# Editing a minibinder against a Thalassotalea DUF3019 protein

A phenylalanine, set in a loop rich in arginine and lysine, was the only aromatic residue in the site on this target, a DUF3019 domain-containing protein from Thalassotalea. The rest of the site lay mostly on strands.

Target sequence, possibly a single domain: MRFKLGVKRWLLIAGILSQPLVNAQEVVLNISPTICIVNKMGEPCTMTVNVNWQTPNAGNYCLYQDAEQLTCWQNTASIATRLNIHLQQNMMFSLRDQETILAQKQIRVNASAPRKFRRKLRAQWSVF

Starting 80-residue binder: DDEEFDEEDYQDFIEFVNQNQYKYGENALLFKAEILYENGYLPPEYSARQYMSEEQKQQFEQFQQEFREYRRQKRAERAQ

In silico complex, binder last:
Amino acid sequence: MRFKLGVKRWLLIAGILSQPLVNAQEVVLNISPTICIVNKMGEPCTMTVNVNWQTPNAGNYCLYQDAEQLTCWQNTASIATRLNIHLQQNMMFSLRDQETILAQKQIRVNASAPRKFRRKLRAQWSVF
Amino acid sequence: DDEEFDEEDYQDFIEFVNQNQYKYGENALLFKAEILYENGYLPPEYSARQYMSEEQKQQFEQFQQEFREYRRQKRAERAQ
Repeated sequence: MRFKLGVKRWLLIAGILSQPLVNAQEVVLNISPTICIVNKMGEPCTMTVNVNWQTPNAGNYCLYQDAEQLTCWQNTASIATRLNIHLQQNMMFSLRDQETILAQKQIRVNASAPRKFRRKLRAQWSVF
Repeated sequence: DDEEFDEEDYQDFIEFVNQNQYKYGENALLFKAEILYENGYLPPEYSARQYMSEEQKQQFEQFQQEFREYRRQKRAERAQ
């Protein structure tokens, strides 16, 4: 009878659930938008982003763009700010406590080159 | 200087999007697609105006006004 087996496994799982609920308070790093647009891949891209982060405890934290330190905060548990960032390729942004990466977010570079087609679509409407 | 949206206007528009997209959240992609459709860079399936809520339409009007001013400034800089 499969119901009896399910019940016994349920009781064993209950024993496992007696472990302390260890959900470490999550560090949150949000950067938006996450896509910088260029005409050709390889061109430098500059974009304004909102950056916000939160940690469980106040501390000394720095934001990095790959290996480059951008800015730091002292004795701080959360921030909301605006940054102008510069990319030539996809780059990883990370919030760090000294060398320890606490959270990270990739910002990407996408090409959006104009493609000439049917330029006259607008001309037919301008006749009016 | 004509009303046509040329390659320089396209480049100015992309720069404008990168600098101002943060203000509009996910709606910025919708607004970008609509402007590119209206100017002949995207086919009609990208037309989004009819699907915009009233709030999105108000934001889109602001987005368009900001781009018109940006475009005017960029054209004036090139004329110097």

All structures and binding effects described here were computed, and none was measured. The binder's first helix lay along the target's strands, from I37 to N50, while binder Y10, Y41 and P43 met the S112–F117 loop. Each candidate was made from the current lead, initially the starting design, and compared with it.

## Y22L and E38A

Binder Y22, in the first helix, rested against target T48, V49, N50 and R82, while E38 in the second helix had no lasting contact. The candidate ranked far lower and could not be placed reliably on the target. Leucine may have been a poor substitute for a broad ring, though E38A was not tested separately.

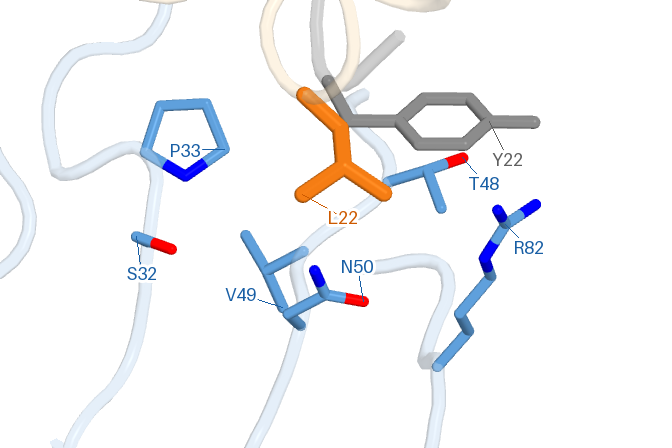
Y22L near target T48, V49, N50 and R82, with the old side chain gray, the new one orange and target residues blue. Only one of the repeated predictions is pictured each time, with dashes for its possible hydrogen bonds; the text goes by what most predictions agree on, which may be fewer bonds.

## Q21I, Y22Q and N39E

Binder Q21 leaned on target P33 and Y22 covered the T48–N50 strand, whereas the binder's N39 made no steady contact. Together the edits were predicted to diminish binding sharply. The binding mode became uncertain, with tyrosine loss again a possible cause.

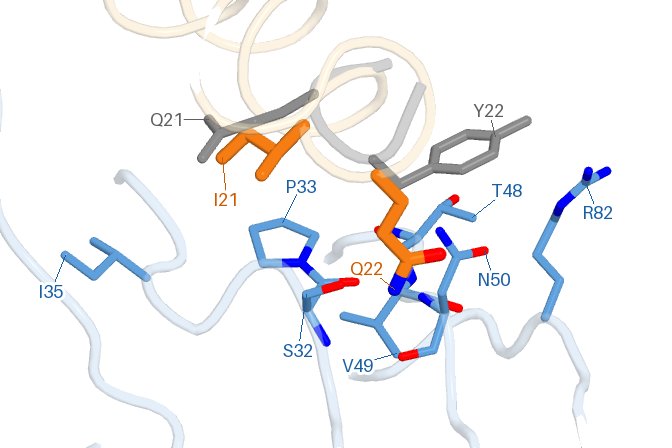
Q21I and Y22Q overlaid on the earlier pose, near target P33, T48, N50 and R82.

## Y22F

This edit removed only the hydroxyl from the binder ring lying against target T48, V49, N50 and R82. Even so, it was expected to hurt badly. No dependable pose emerged, suggesting that the hydroxyl mattered, although the original contacts did not show why.

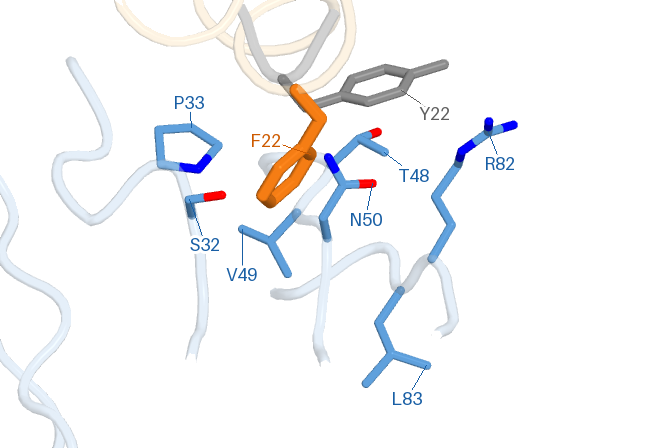
Y22F overlaid on the earlier pose, near target T48, V49, N50 and R82.

## K32Y

Binder K32, in the second helix, lay against target I37. The tyrosine candidate ranked higher and became the current lead. In a shifted pose, Y32 kept the I37 contact and hydrogen-bonded to target S112, while binder E7 gained a salt bridge to target R115. A ring with a polar tip probably suited the neighboring isoleucine and serine better than a flexible, charged lysine.

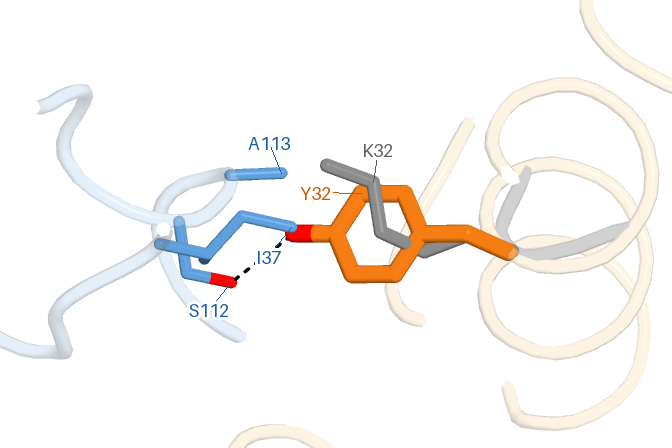
K32Y near target I37, S112 and A113, with the old binder overlaid on the new pose.

## I14L and L42Y

In the binder's first helix, I14 touched target I37, N39 and S112, and loop residue L42 touched target A113. The pair was predicted to boost binding and was carried forward. The pose moved again: L14 met target I37, V38 and N39, while Y42 lay against F117 and formed a backbone hydrogen bond with R115. Binder D1 and E4 gained bonds to the basic loop, though E7 lost its salt bridge. Better nonpolar fit at either edited position could explain the gain.

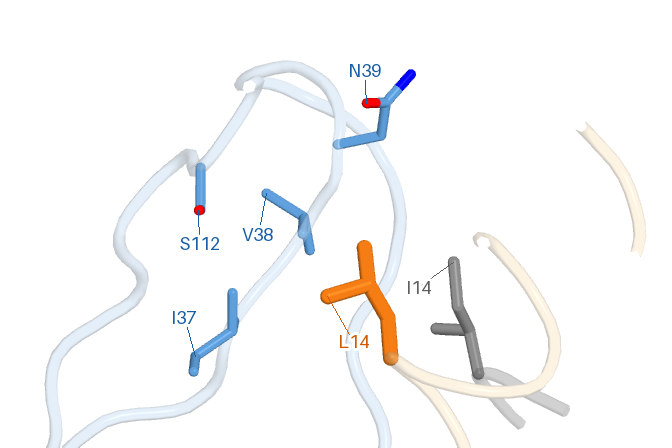
I14L near target I37, V38, N39 and S112.

## A33R

Binder A33, in the second helix, had no regular partner on the target. With arginine, the candidate ranked about level and was not kept. R33 also stayed clear of the target, which probably explained the indifference.

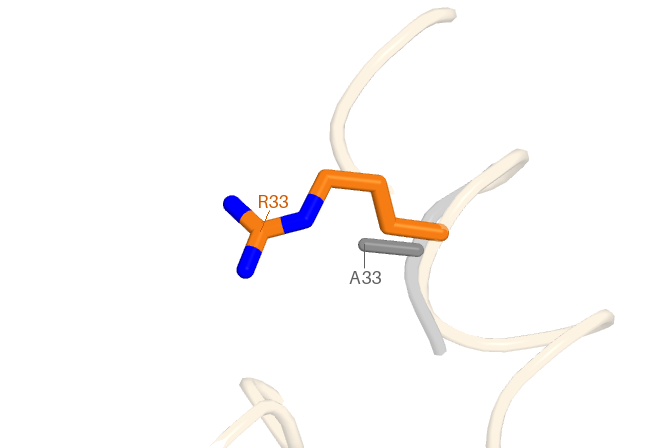
A33R, with no target residue near enough to draw.

## Y41E

Binder loop residue Y41 spread across target P114, R115 and K116. Glutamate was expected to hurt. E41 formed a salt bridge with R115 but left P114 and K116 as the pose shifted. Complementary charge apparently could not replace the ring's broad packing.

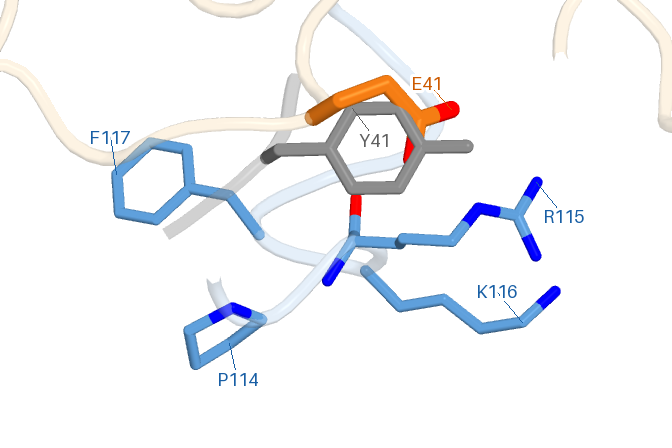
Y41E near target P114, R115, K116 and F117.

## Y10F, Y41F and Y42A

Binder Y10 hydrogen-bonded to the target's S112 backbone and touched P114, Y41 covered P114–K116, and Y42 met R115 and F117. This candidate ranked lower. In the altered pose, F10 touched target N39 and P114 without the hydrogen bond, F41 retained only P114, and A42 lost steady contact. A weaker hold on the loop was the likely cost, with no single edit clearly responsible.

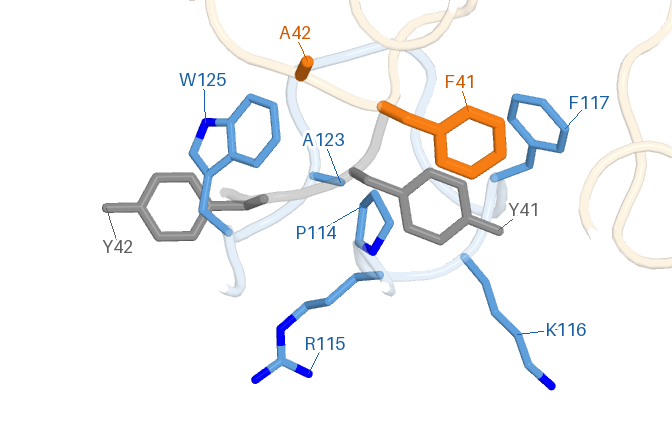
Y41F and Y42A near target P114, R115, K116 and F117.

## Y22E

In the current lead, binder Y22 sat against target T48, N50 and R82, with a hydrogen bond to N50 involving backbone. Glutamate was predicted to diminish binding greatly. The complex could not be modelled with confidence, so an acid offered near R82 seemed no substitute for tyrosine.

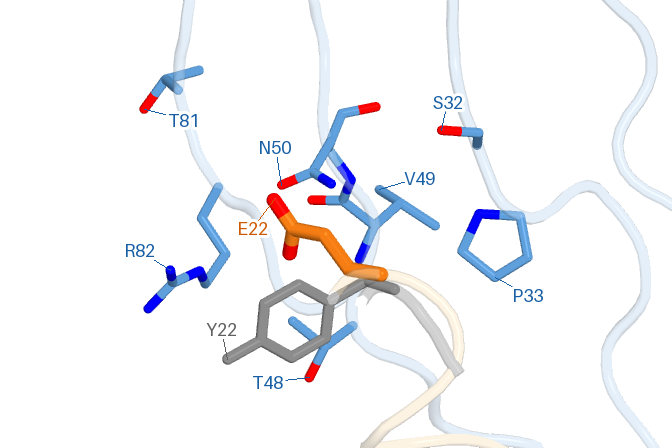
Y22E overlaid on the earlier pose, near target T48, N50 and R82.

## Q11H

Binder Q11, in the first helix, only grazed target N39. Histidine left the ranking essentially unchanged and was not adopted. H11 settled against N39, but binder D1 and E4 lost their bonds to target K120, perhaps offsetting any benefit.

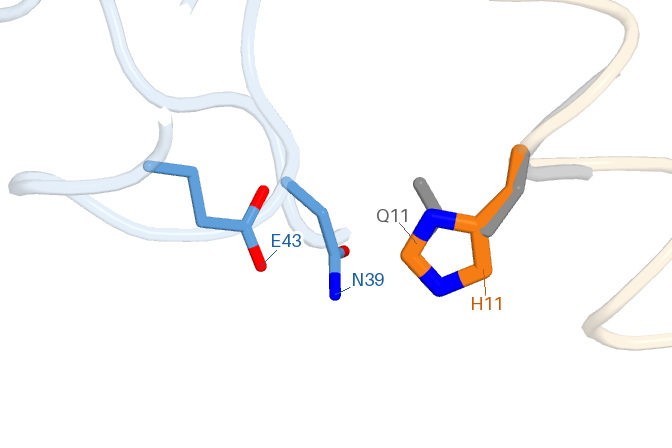
Q11H near target N39 and E43.

## E7N, Q21M and A33R

Binder Q21 touched target P33 and hydrogen-bonded to the I35 backbone, while E7 and A33 had no stable contacts. The combination ranked higher and became the current lead. M21 stayed on P33 without the hydrogen bond, and neither N7 nor R33 engaged the target. Binder Q19 and P43 gained packing on target M47 and F117 respectively, while D1 and E4 lost bonds to the loop. Methionine may have suited the nonpolar proline, and A33R alone had been neutral, but the credit could not be assigned.

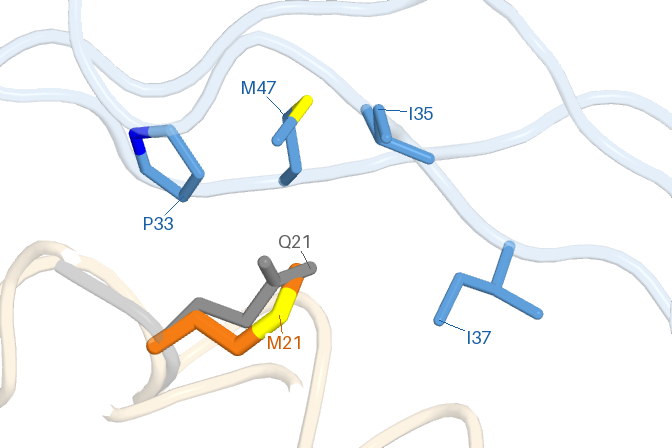
Q21M near target P33, I35, I37 and M47.

## Q11H and N18Y

Binder Q11 brushed target N39, while N18 nestled against C36 and M47, hydrogen-bonded to the I37 backbone and shared a backbone bond with T48. These edits were expected to hurt severely. No trustworthy pose remained. Since Q11H had been neutral earlier, the likelier cause was a bulky ring replacing a small, well-fitted amide.

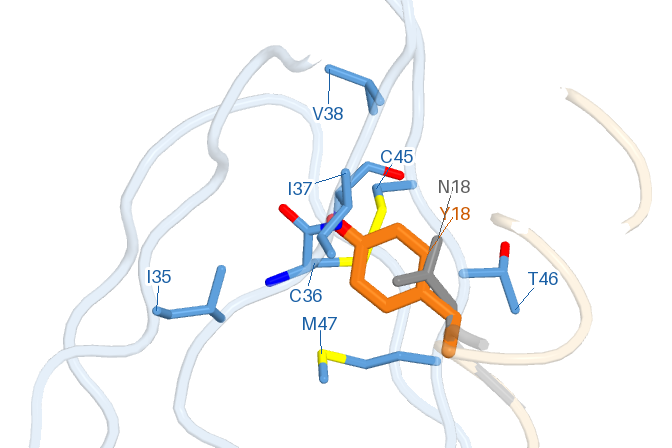
N18Y overlaid on the earlier pose, near target C36, I37 and M47.

## Y10K, Y41F and Y42L

Binder Y10 bonded to target S112 and touched P114, Y41 spanned P114–K116, and Y42 by now only skimmed F117. The candidate ranked far below the current lead. The binder shifted, leaving K10 just reaching target N39 and F41 just reaching F117, although L42 packed against F117. Binder F5 and G40 lost their backbone bonds to the loop. Lost anchoring probably contributed, and lysine may have been unwelcome near so much positive charge.

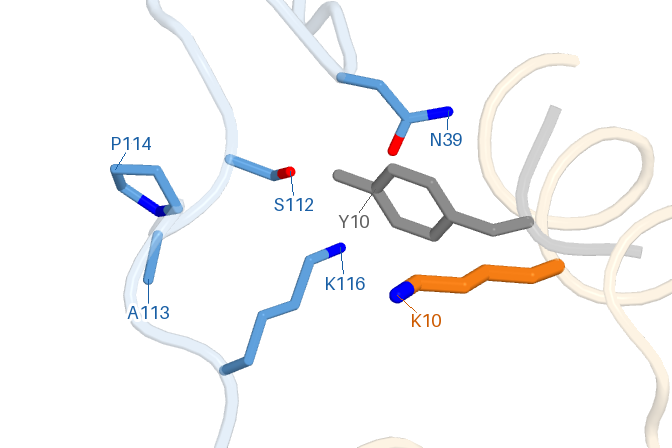
Y10K near target N39, S112, P114 and K116.

## Y22D and Y41R

These binder tyrosines covered separate patches, Y22 at target T48, N50 and R82, and Y41 at P114–K116. A steep drop in binding was predicted, and no credible placement was found. Losing Y22 could have sufficed, though arginine also risked repulsion from the basic loop.

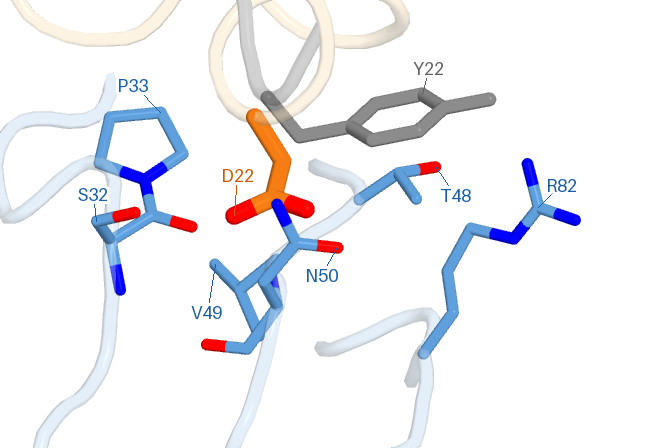
Y22D overlaid on the earlier pose, near target T48, N50 and R82.

## L14I, Y41L and Y42D

Binder L14 lay along target I37–N39, Y41 along P114–K116, and Y42 lightly on F117. The set was expected to hurt. I14 kept the same partners, L41 traded R115 for F117, and D42 made only glancing contact with P114 and R115. Binder F5 and G40 again lost their backbone bonds, suggesting a poorer fit to the loop despite new packing elsewhere.

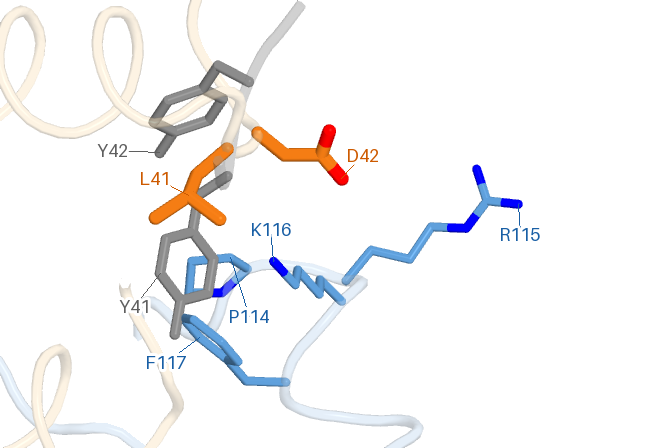
Y41L and Y42D near target P114, R115, K116 and F117.

## Y10F, N18D and N39G

Binder Y10 hydrogen-bonded to target S112, N18 bonded to the I37 and T48 backbones, and the binder's N39 faintly touched target K116. The ranking fell much lower, with no convincing pose. Aspartate cannot donate a side-chain hydrogen bond as asparagine does, but the missing hydroxyl or a helix loosened by glycine could also have mattered.

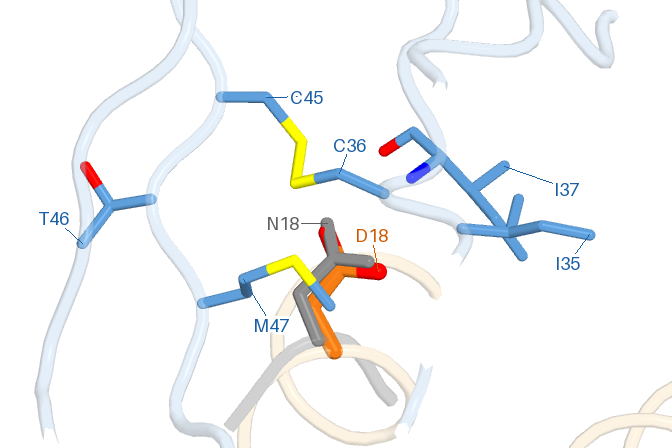
N18D overlaid on the earlier pose, near target C36, I37 and M47.

## L14F, Q19L and Y41W

Binder L14 contacted target I37–N39 and Y41 contacted P114–K116, while Q19 touched M47 and hydrogen-bonded to T48, N84 and the T46 backbone. The edits were predicted to diminish binding. F14 added target S112 and W41 kept its partners, but L19 retained only M47. Larger rings may have failed to repay the lost polar network, though no edit was isolated.

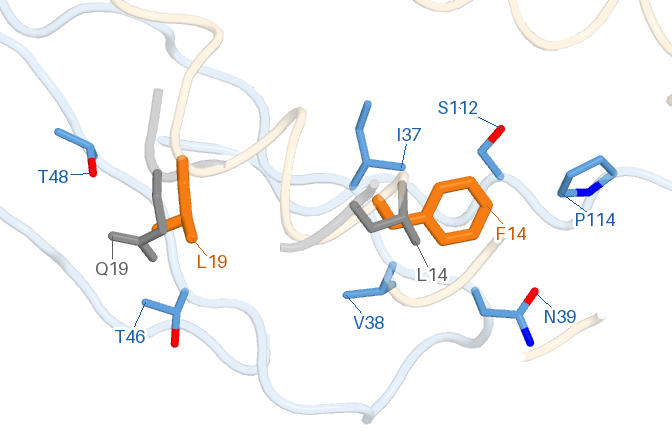
L14F and Q19L near target I37, V38, N39, T46 and T48.

## What the target wants

The best design overall carried E7N, I14L, Q21M, K32Y, A33R and L42Y. It ranked far higher than the start, with a confidently predicted interface.

Final sequence: DDEEFDNEDYQDFLEFVNQNMYKYGENALLFYREILYENGYYPPEYSARQYMSEEQKQQFEQFQQEFREYRRQKRAERAQ

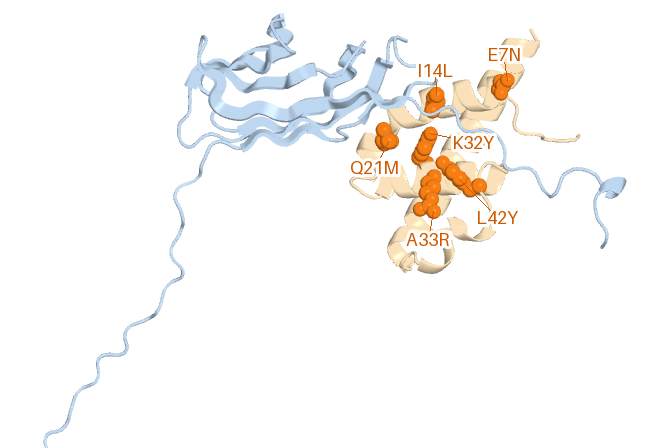
The final complex, with the target pale blue, the binder pale orange and changed side chains as orange spheres.

Along the strands, the predictions favored tyrosine at binder position 22, against target T48, N50 and R82. Every candidate replacing it lost a reliable pose, even with phenylalanine. They also favored amides at 18 and 19 for hydrogen bonding, leucine at 14 against target I37–N39, and methionine at 21 against P33, although these were changed only alongside other edits.

Toward the loop, the predictions favored tyrosine at binder position 32 to link target I37 and S112, at 10 to bond with S112, and at 41 to cover P114–K116. Backbone bonds from binder F5 and G40, and P43 against target F117, completed that side. They argued against bulk or negative charge at 18, stripping these tyrosines of their hydroxyls, and trading rings for acids merely because the target had basic residues nearby.